# Engineering a nanobody against a nematode ubiquitin-like protein

The target is a ubiquitin-like domain-containing protein from *Steinernema hermaphroditum*, possibly represented here by a single domain.

Target sequence: MFMTEQSLLLYVICLGPDNQELHARINIRCEMNYVRQEYARHFGYNPDMLTIFYKDREVGGHDTPMTLGMTGLNEELEFYTHSIGDPFE

The binder is a 121-residue nanobody, with each chain numbered sequentially rather than by an antibody scheme.

Starting sequence: QVQLQESGGGLVQAGGSLRLSCTYSGQITRIYRFGWFRQAPGKERETVATIRLFGGSTQYADAVKGRFTISRDNAKDTVYLEMNSLKPEDTAVYYCASRTPGSRGTGEVNWGQGTQVTVSS

Predicted complex (target, then binder):
């Protein structure tokens, strides 16, 4: 069975602050840093202030759908922003 | 809700060592960061050290770099702060805190009750 490059794409729903949603088709090897940058650019965030969660796991910038174990057609990423004065910043 | 309990504080002479423990319990499955913070009398609370749950990367305040080590033991649901080469300036109440996702768009911080560390000269 041959797989084309199109068969390696996933549909991802990026769910963030203020019900800001971004839907994307991404390669299973796409690094999450690229997704963070695109979400930040689209909605006007500083990408360094965004934290991404996949299910119960914080997503690192070099994670990919493959390393996160994404297998579904409609995977969800949760985006959280840091506030000024956050003690962890 | 996440509950945090610090222990291991006390009186120690300058140059000495102390290990603080922070045991966490409750709704702990979404914790993604832990930190140690301190507050000396008459001063604002300040960050001492933080650790990310996944990947384990750490950050330290400049004043403690090379002397303090934050670590986590997942099997015991405990975060540690190993403090070496203690100085009187390290005297403070030390707090453990955890960070979890809160409402969409904001994180939530849960604090322990604090443990006193006193470093005599």

The target site spans strands and loops at Leu15–Asp18, Thr51–Asp63 and Glu78–Glu89, mixing aromatic and acidic side chains. Every structure and binding outcome below is a computed prediction, not a measurement. Each mutant is compared with the parent sequence, the best design up to that point.

## 1. Y32T + R52K + R99L

Y32T + R52K + R99L likely leaves complex formation about the same. The substitutions shrink a CDR1 side chain, keep a CDR2 charge and remove a CDR3 charge. Neither the starting design nor the mutant docks convincingly, so contacts cannot be compared. The parent stays.

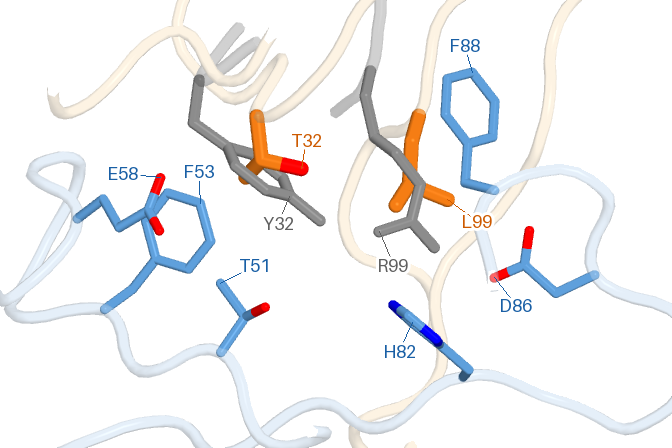
R99L and Y32T near target Phe53, Glu58 and Phe88, with old side chains gray, new ones orange and target residues blue. Only one of the repeated predictions is pictured each time, with dashes for its possible hydrogen bonds; the text goes by what most predictions agree on, which may be fewer bonds.

## 2. Y32N + F34P

The predicted effect of Y32N + F34P on binding is detrimental. CDR1 loses aromatic bulk, and proline may strain its backbone, but no trustworthy pose exists to show the cause. The mutant is discarded.

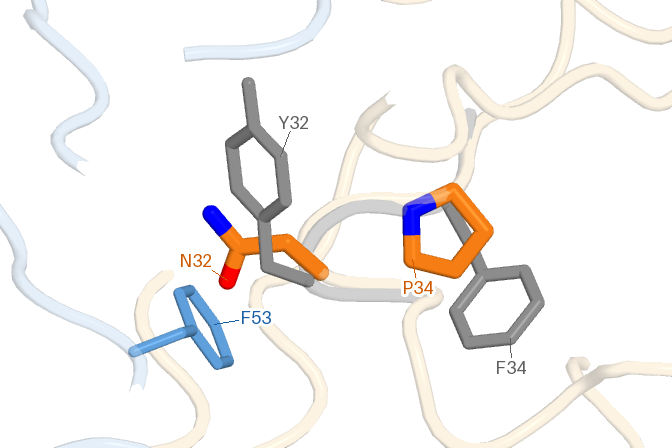
Y32N and F34P near target Phe53, with the parent overlaid on the mutant's pose.

## 3. F54Y

Binding after F54Y is predicted to be on par with that of the parent sequence. Adding a hydroxyl to this CDR2 ring leaves the binder's placement uncertain, and phenylalanine is retained.

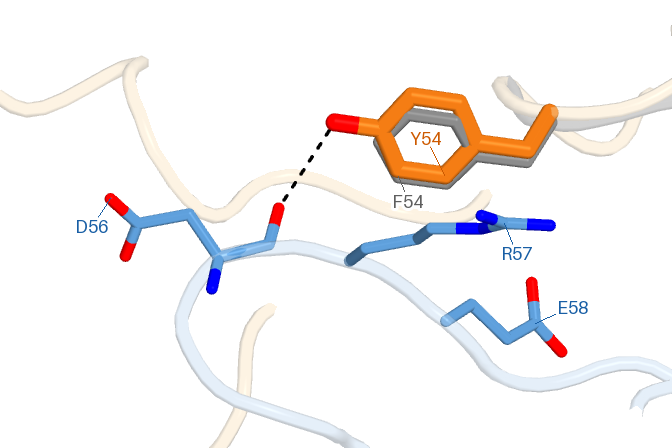
F54Y beside target Asp56, Arg57 and Glu58.

## 4. S98K + R99Y + R104M

With S98K + R99Y + R104M, the binder's modelled hold on the target loosens. CDR3 gains a lysine but loses its arginines. Reduced positive charge might suit an acidic site poorly, though no reliable contacts confirm this. The parent stays.

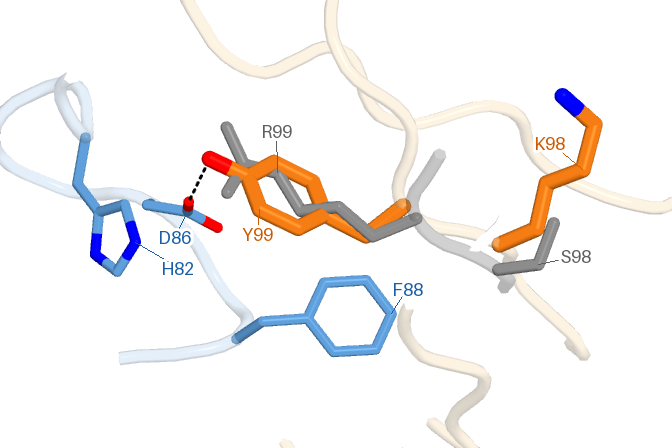
R99Y and S98K near target His82, Asp86 and Phe88.

## 5. Y32A + R52Y + R104A

Carrying Y32A + R52Y + R104A, the binder is expected to bind less readily. It loses a CDR1 ring and positive charge from CDR2 and CDR3. The pose remains unresolved and the loss unexplained, and the mutant is dropped.

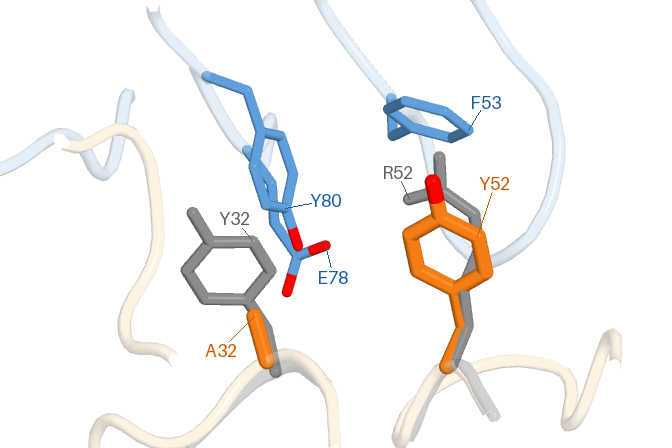
Y32A and R52Y near target Phe53, Glu78 and Tyr80, with the parent overlaid on the mutant's pose.

## 6. Y32D + F54R

After Y32D + F54R, predicted binding improves, and a credible pose emerges. In CDR2, Arg54 forms a salt bridge with target Asp63, hydrogen-bonds to the backbone of Glu58 and lies against Glu58 and Val59. In CDR1, Asp32 rests on target Phe53, although it is close to the like charge of Glu58.

A long, positive side chain plausibly suits this acidic loop better than the phenylalanine or tyrosine seen earlier. Neither substitution is tested alone, so they share the credit. The mutant becomes the parent sequence.

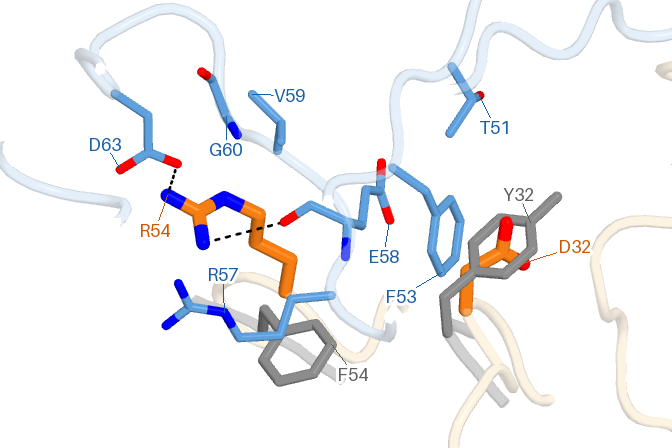
F54R and Y32D among target Phe53, Glu58, Val59 and Asp63.

## 7. R30S + F34M + R54Y

R30S + F34M + R54Y likely disfavors complex formation. In the parent, Arg30 of CDR1 pairs with target Asp56 and Glu78, rests on Phe53, and hydrogen-bonds to Tyr80 and the Lys55 backbone. The binder's Phe34 only grazes target Phe88. Removing Arg30 and Arg54 sacrifices their salt bridges, which may explain why the pose becomes uncertain. The parent stays.

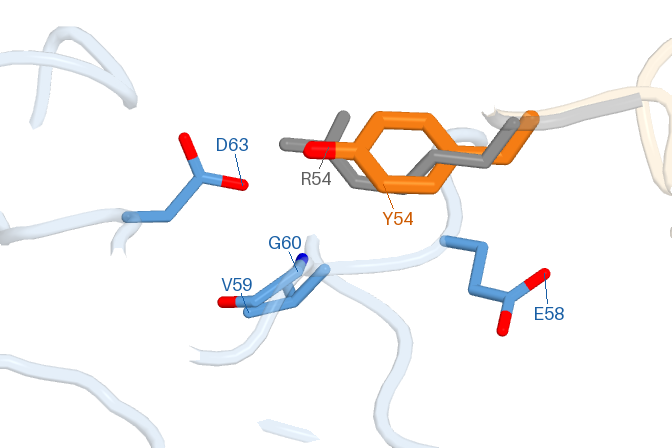
R54Y near target Glu58, Val59 and Asp63, with the mutant overlaid on the parent's pose.

## 8. R30K + R33M + P101R

The computed effect of R30K + R33M + P101R is strongly detrimental. The parent's Arg33 forms a salt bridge with target Glu58 and leans on Phe88, while Pro101 in CDR3 sits against target Phe53 and Tyr80. Methionine cannot pair with an acid, and lysine offers fewer hydrogen-bond donors than arginine. With no dependable mutant pose, the causes cannot be separated, and the set is rejected.

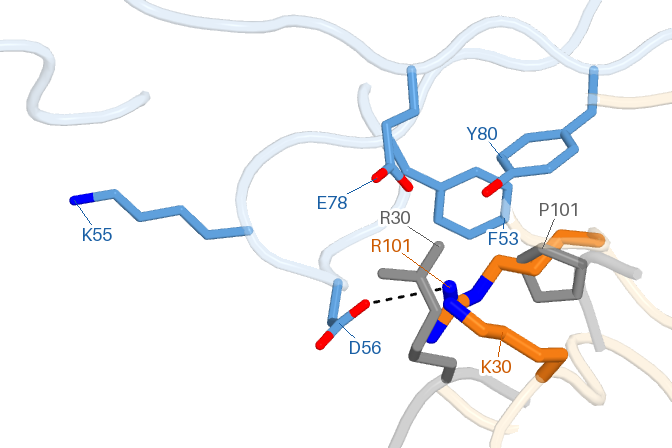
P101R and R30K near target Phe53, Asp56, Glu78 and Tyr80.

## 9. D32E + A97I + P101F

Binding after D32E + A97I + P101F is predicted to be worse than that of the parent sequence. Each substitution enlarges a contacting side chain: Asp32 on target Phe53, Ala97 of CDR3 on Phe88, and Pro101 on Phe53 and Tyr80. Crowding against these rings is possible, but the mutant's pose is too uncertain to tell. The parent stays.

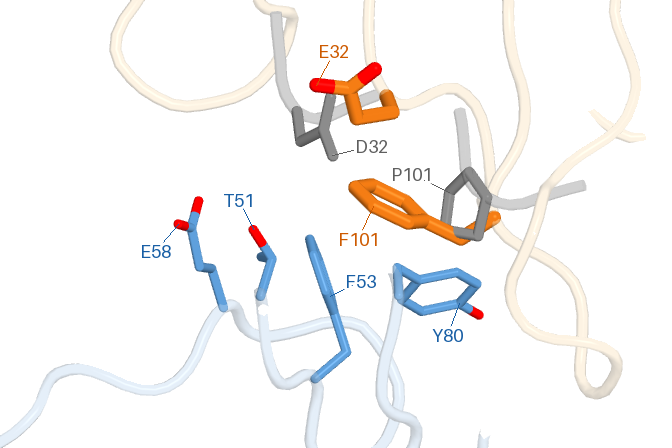
P101F and D32E near target Phe53, Glu58 and Tyr80.

## 10. G35V + G105F

With G35V + G105F, the predicted hold loosens sharply, and the binder no longer settles in place. In the parent, Gly35 of CDR1 brushes target Phe88, and Gly105 of CDR3 makes a backbone-to-backbone hydrogen bond with target Thr81. Replacing glycine adds bulk and restricts the backbone, so either substitution could be responsible. Neither is kept.

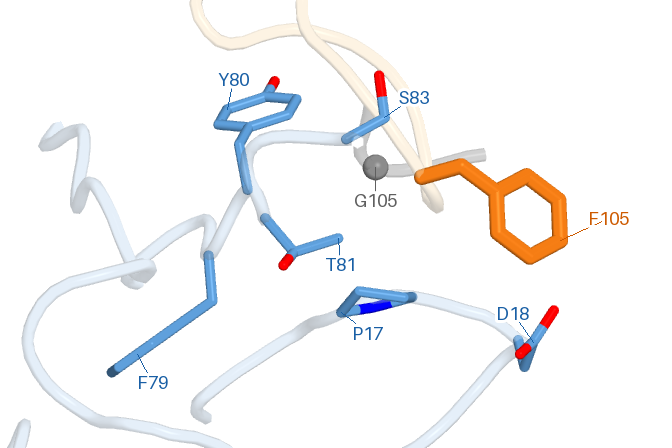
G105F near target Pro17, Tyr80 and Thr81, with the mutant overlaid on the parent's pose.

## 11. T106R

Carrying T106R, the binder is expected to bind much as before. Thr106 in CDR3 makes only glancing contact with target Tyr80 and Thr81, whereas arginine lies against Thr81 and forms a salt bridge with Asp18. The cost of ordering and desolvating a flexible side chain may offset that gain. The parent stays.

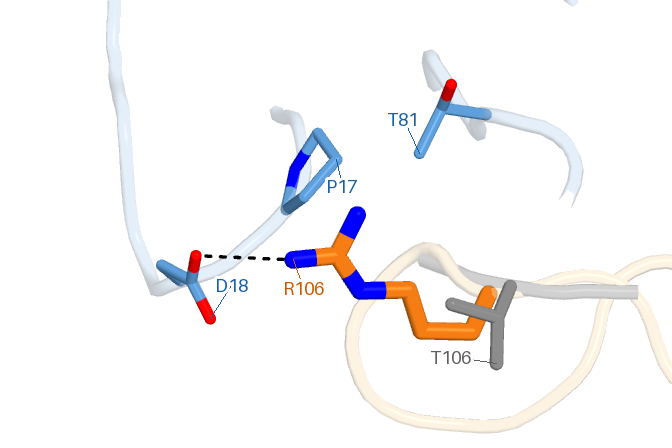
T106R beside target Pro17, Asp18 and Thr81.

## 12. R104G + G105Y + T106R

After R104G + G105Y + T106R, predicted binding improves greatly. Tyr105 keeps the backbone bond to target Thr81 and adds a ring that fits against Leu15, Gly16, Pro17, Glu78 and Tyr80. Arg106 again pairs with target Asp18. Arg104 only skimmed target Pro17 and Asp18, and Gly104 still brushes Pro17.

Since T106R alone is neutral, the gain seems to require one or both neighboring substitutions. Tyrosine packing is an attractive explanation, perhaps aided by flexibility at Gly104. The loss with phenylalanine in mutant 10 could reflect G35V, the different neighbors or the missing hydroxyl. All three substitutions enter the parent sequence.

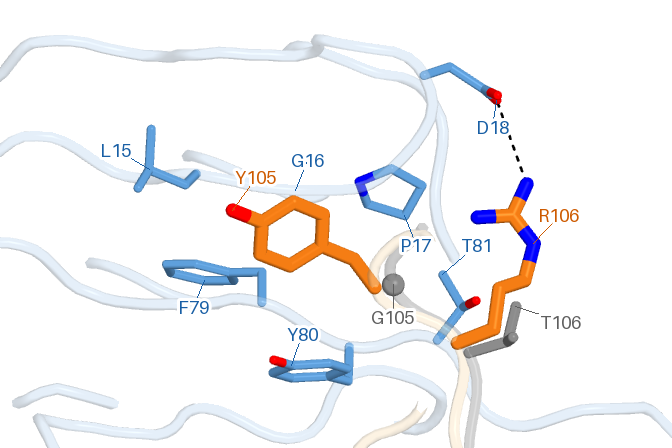
G105Y and T106R near target Leu15, Pro17, Asp18, Tyr80 and Thr81.

## 13. G107T

G107T likely favors complex formation. This CDR3 position retains its backbone bond to target Thr81, while threonine adds packing against His82 and hydrogen bonds with Ser83 and Asp86. A short hydroxyl-bearing side chain appears well matched to this polar loop. The gains seem to outweigh the loss of the binder's Arg30 bond to target Tyr80 and of its Arg99 packing on His82. The mutant becomes the parent sequence.

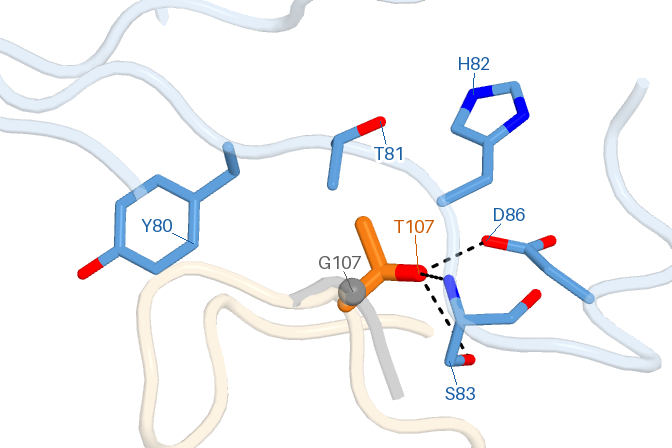
G107T beside target Thr81, His82, Ser83 and Asp86.

## 14. T50V + A97Q + V109A

The modelled effect of T50V + A97Q + V109A is severely detrimental. In the parent, Thr50 of CDR2 and Ala97 and Val109 of CDR3 all contact target Phe88, with Val109 also meeting Pro87. Glutamine brings polar bulk to this nonpolar cluster, alanine shrinks a contact, and valine removes a hydroxyl. Together they may spoil the fit, and no convincing pose survives. The parent stays.

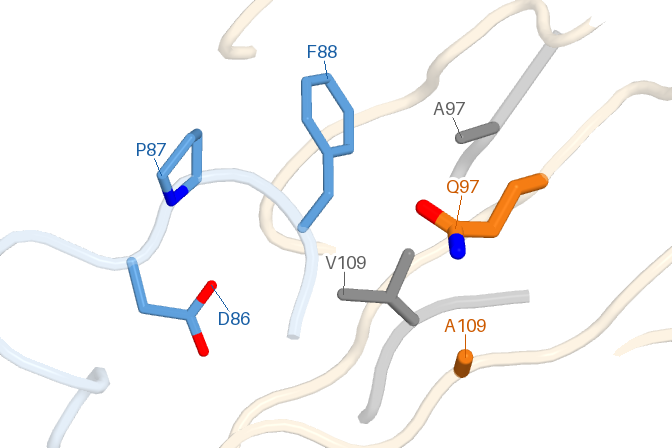
V109A and A97Q near target Asp86, Pro87 and Phe88.

## 15. D32I + P101R

Binding after D32I + P101R is predicted to be far worse than that of the parent sequence, despite seemingly helpful contacts. Ile32 removes the like-charge pairing with target Glu58 and packs on Thr51 and Phe53. Arg101 keeps proline's aromatic partners and adds salt bridges with target Asp56 and Glu78.

However, the binder's Arg30 loses its packing on target Phe53 and Asp56 and its bond to the Lys55 backbone. The binder's Arg54 also approaches the positive charge of target Arg57. The mutant is rejected.

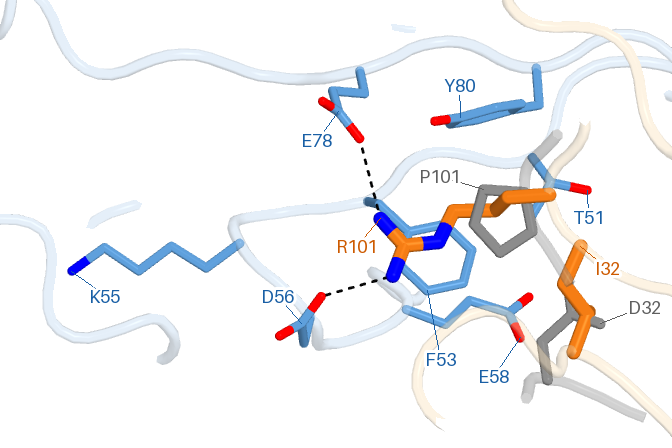
P101R and D32I near target Thr51, Phe53, Asp56, Glu58 and Glu78.

## 16. P101R

With P101R alone, the computed hold loosens. Arg101 again pairs with target Asp56 and Glu78, and the binder's Arg30 loses the same contacts, though it regains its bond to target Tyr80. The arginines probably compete for one acidic patch, and proline's rigidity may also be missed. The steeper drop in mutant 15 suggests that D32I does additional harm there. Pro101 stays.

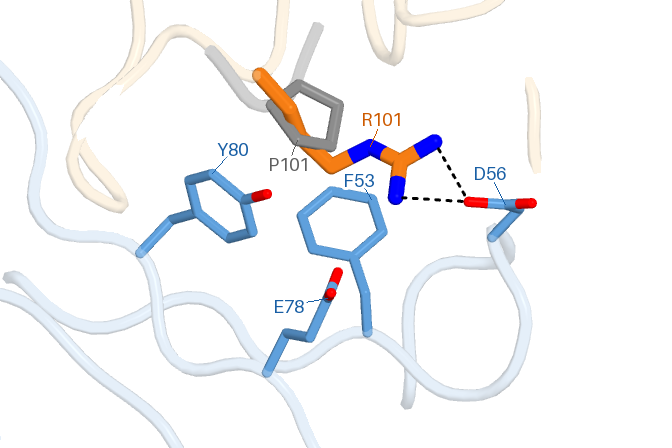
P101R among target Phe53, Asp56, Glu78 and Tyr80.

## 17. R33P + P101R

Carrying R33P + P101R, the binder is expected to bind far less readily. Pro33 still contacts target Phe88 but cannot keep arginine's salt bridge with Glu58. Arg101 reaches the same acids and takes over the bond to the target's Lys55 backbone, again at Arg30's expense.

New contacts from binder Ile31 to target Phe53, and from the binder's Asp32 backbone to target Glu58, do not compensate. Comparison with P101R alone points to a further cost from R33P, plausibly the lost salt bridge or a distorted CDR1. The parent stays.

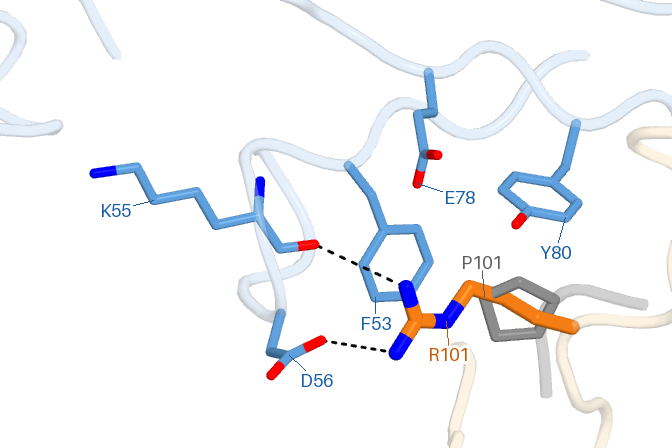
P101R near target Phe53, Lys55, Asp56, Glu78 and Tyr80.

## The final design and what the target favors

The best design is mutant 13, carrying Y32D + F54R + R104G + G105Y + T106R + G107T. It has a confidently modelled interface and is predicted to bind far better than the starting design.

Final sequence: QVQLQESGGGLVQAGGSLRLSCTYSGQITRIDRFGWFRQAPGKERETVATIRLRGGSTQYADAVKGRFTISRDNAKDTVYLEMNSLKPEDTAVYYCASRTPGSGYRTEVNWGQGTQVTVSS

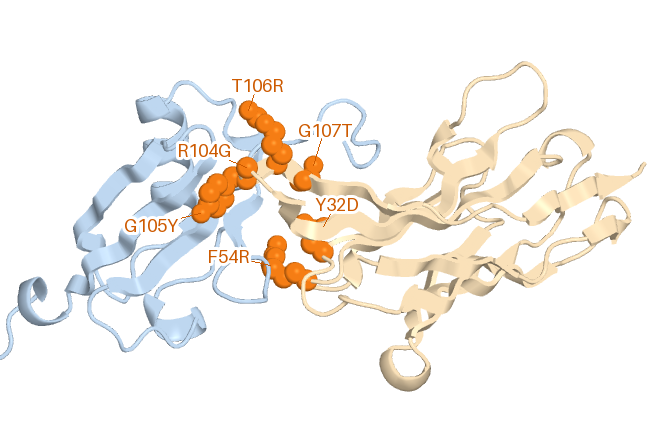
The final complex, with the target pale blue, the binder pale orange and side chains that differ from the start as orange spheres.

The predictions favor arginines matched to the target's acids: Arg30 with Asp56 and Glu78, Arg33 and Arg52 with Glu58, Arg99 with Asp86, and Arg106 with Asp18. The binder's Arg54 ends up packing on target Glu58 and Gly60, without its earlier salt bridge.

They also favor closely fitted packing. The binder's compact Pro101 rests on target Phe53 and Tyr80, and its Tyr105, beside Gly104, covers Leu15–Pro17 and Tyr80. Binder Thr50, Ala97 and Val109, with framework Phe37 and Trp111, surround target Pro87 and Phe88. Backbone bonds from positions 105 and 107 hold target Thr81, with small, polar Thr107 also engaging Ser83 and Asp86.

The predictions argue against placing an arginine at 101 to compete with Arg30, removing Arg33, or reshaping the cluster around target Phe88, although the last two rest on combined substitutions. Isoleucine at 32 is also disfavored alongside Arg101, even though it removes an apparent repulsion. On this target, a new salt bridge appears to be no guarantee of a gain, especially when it displaces contacts already in place.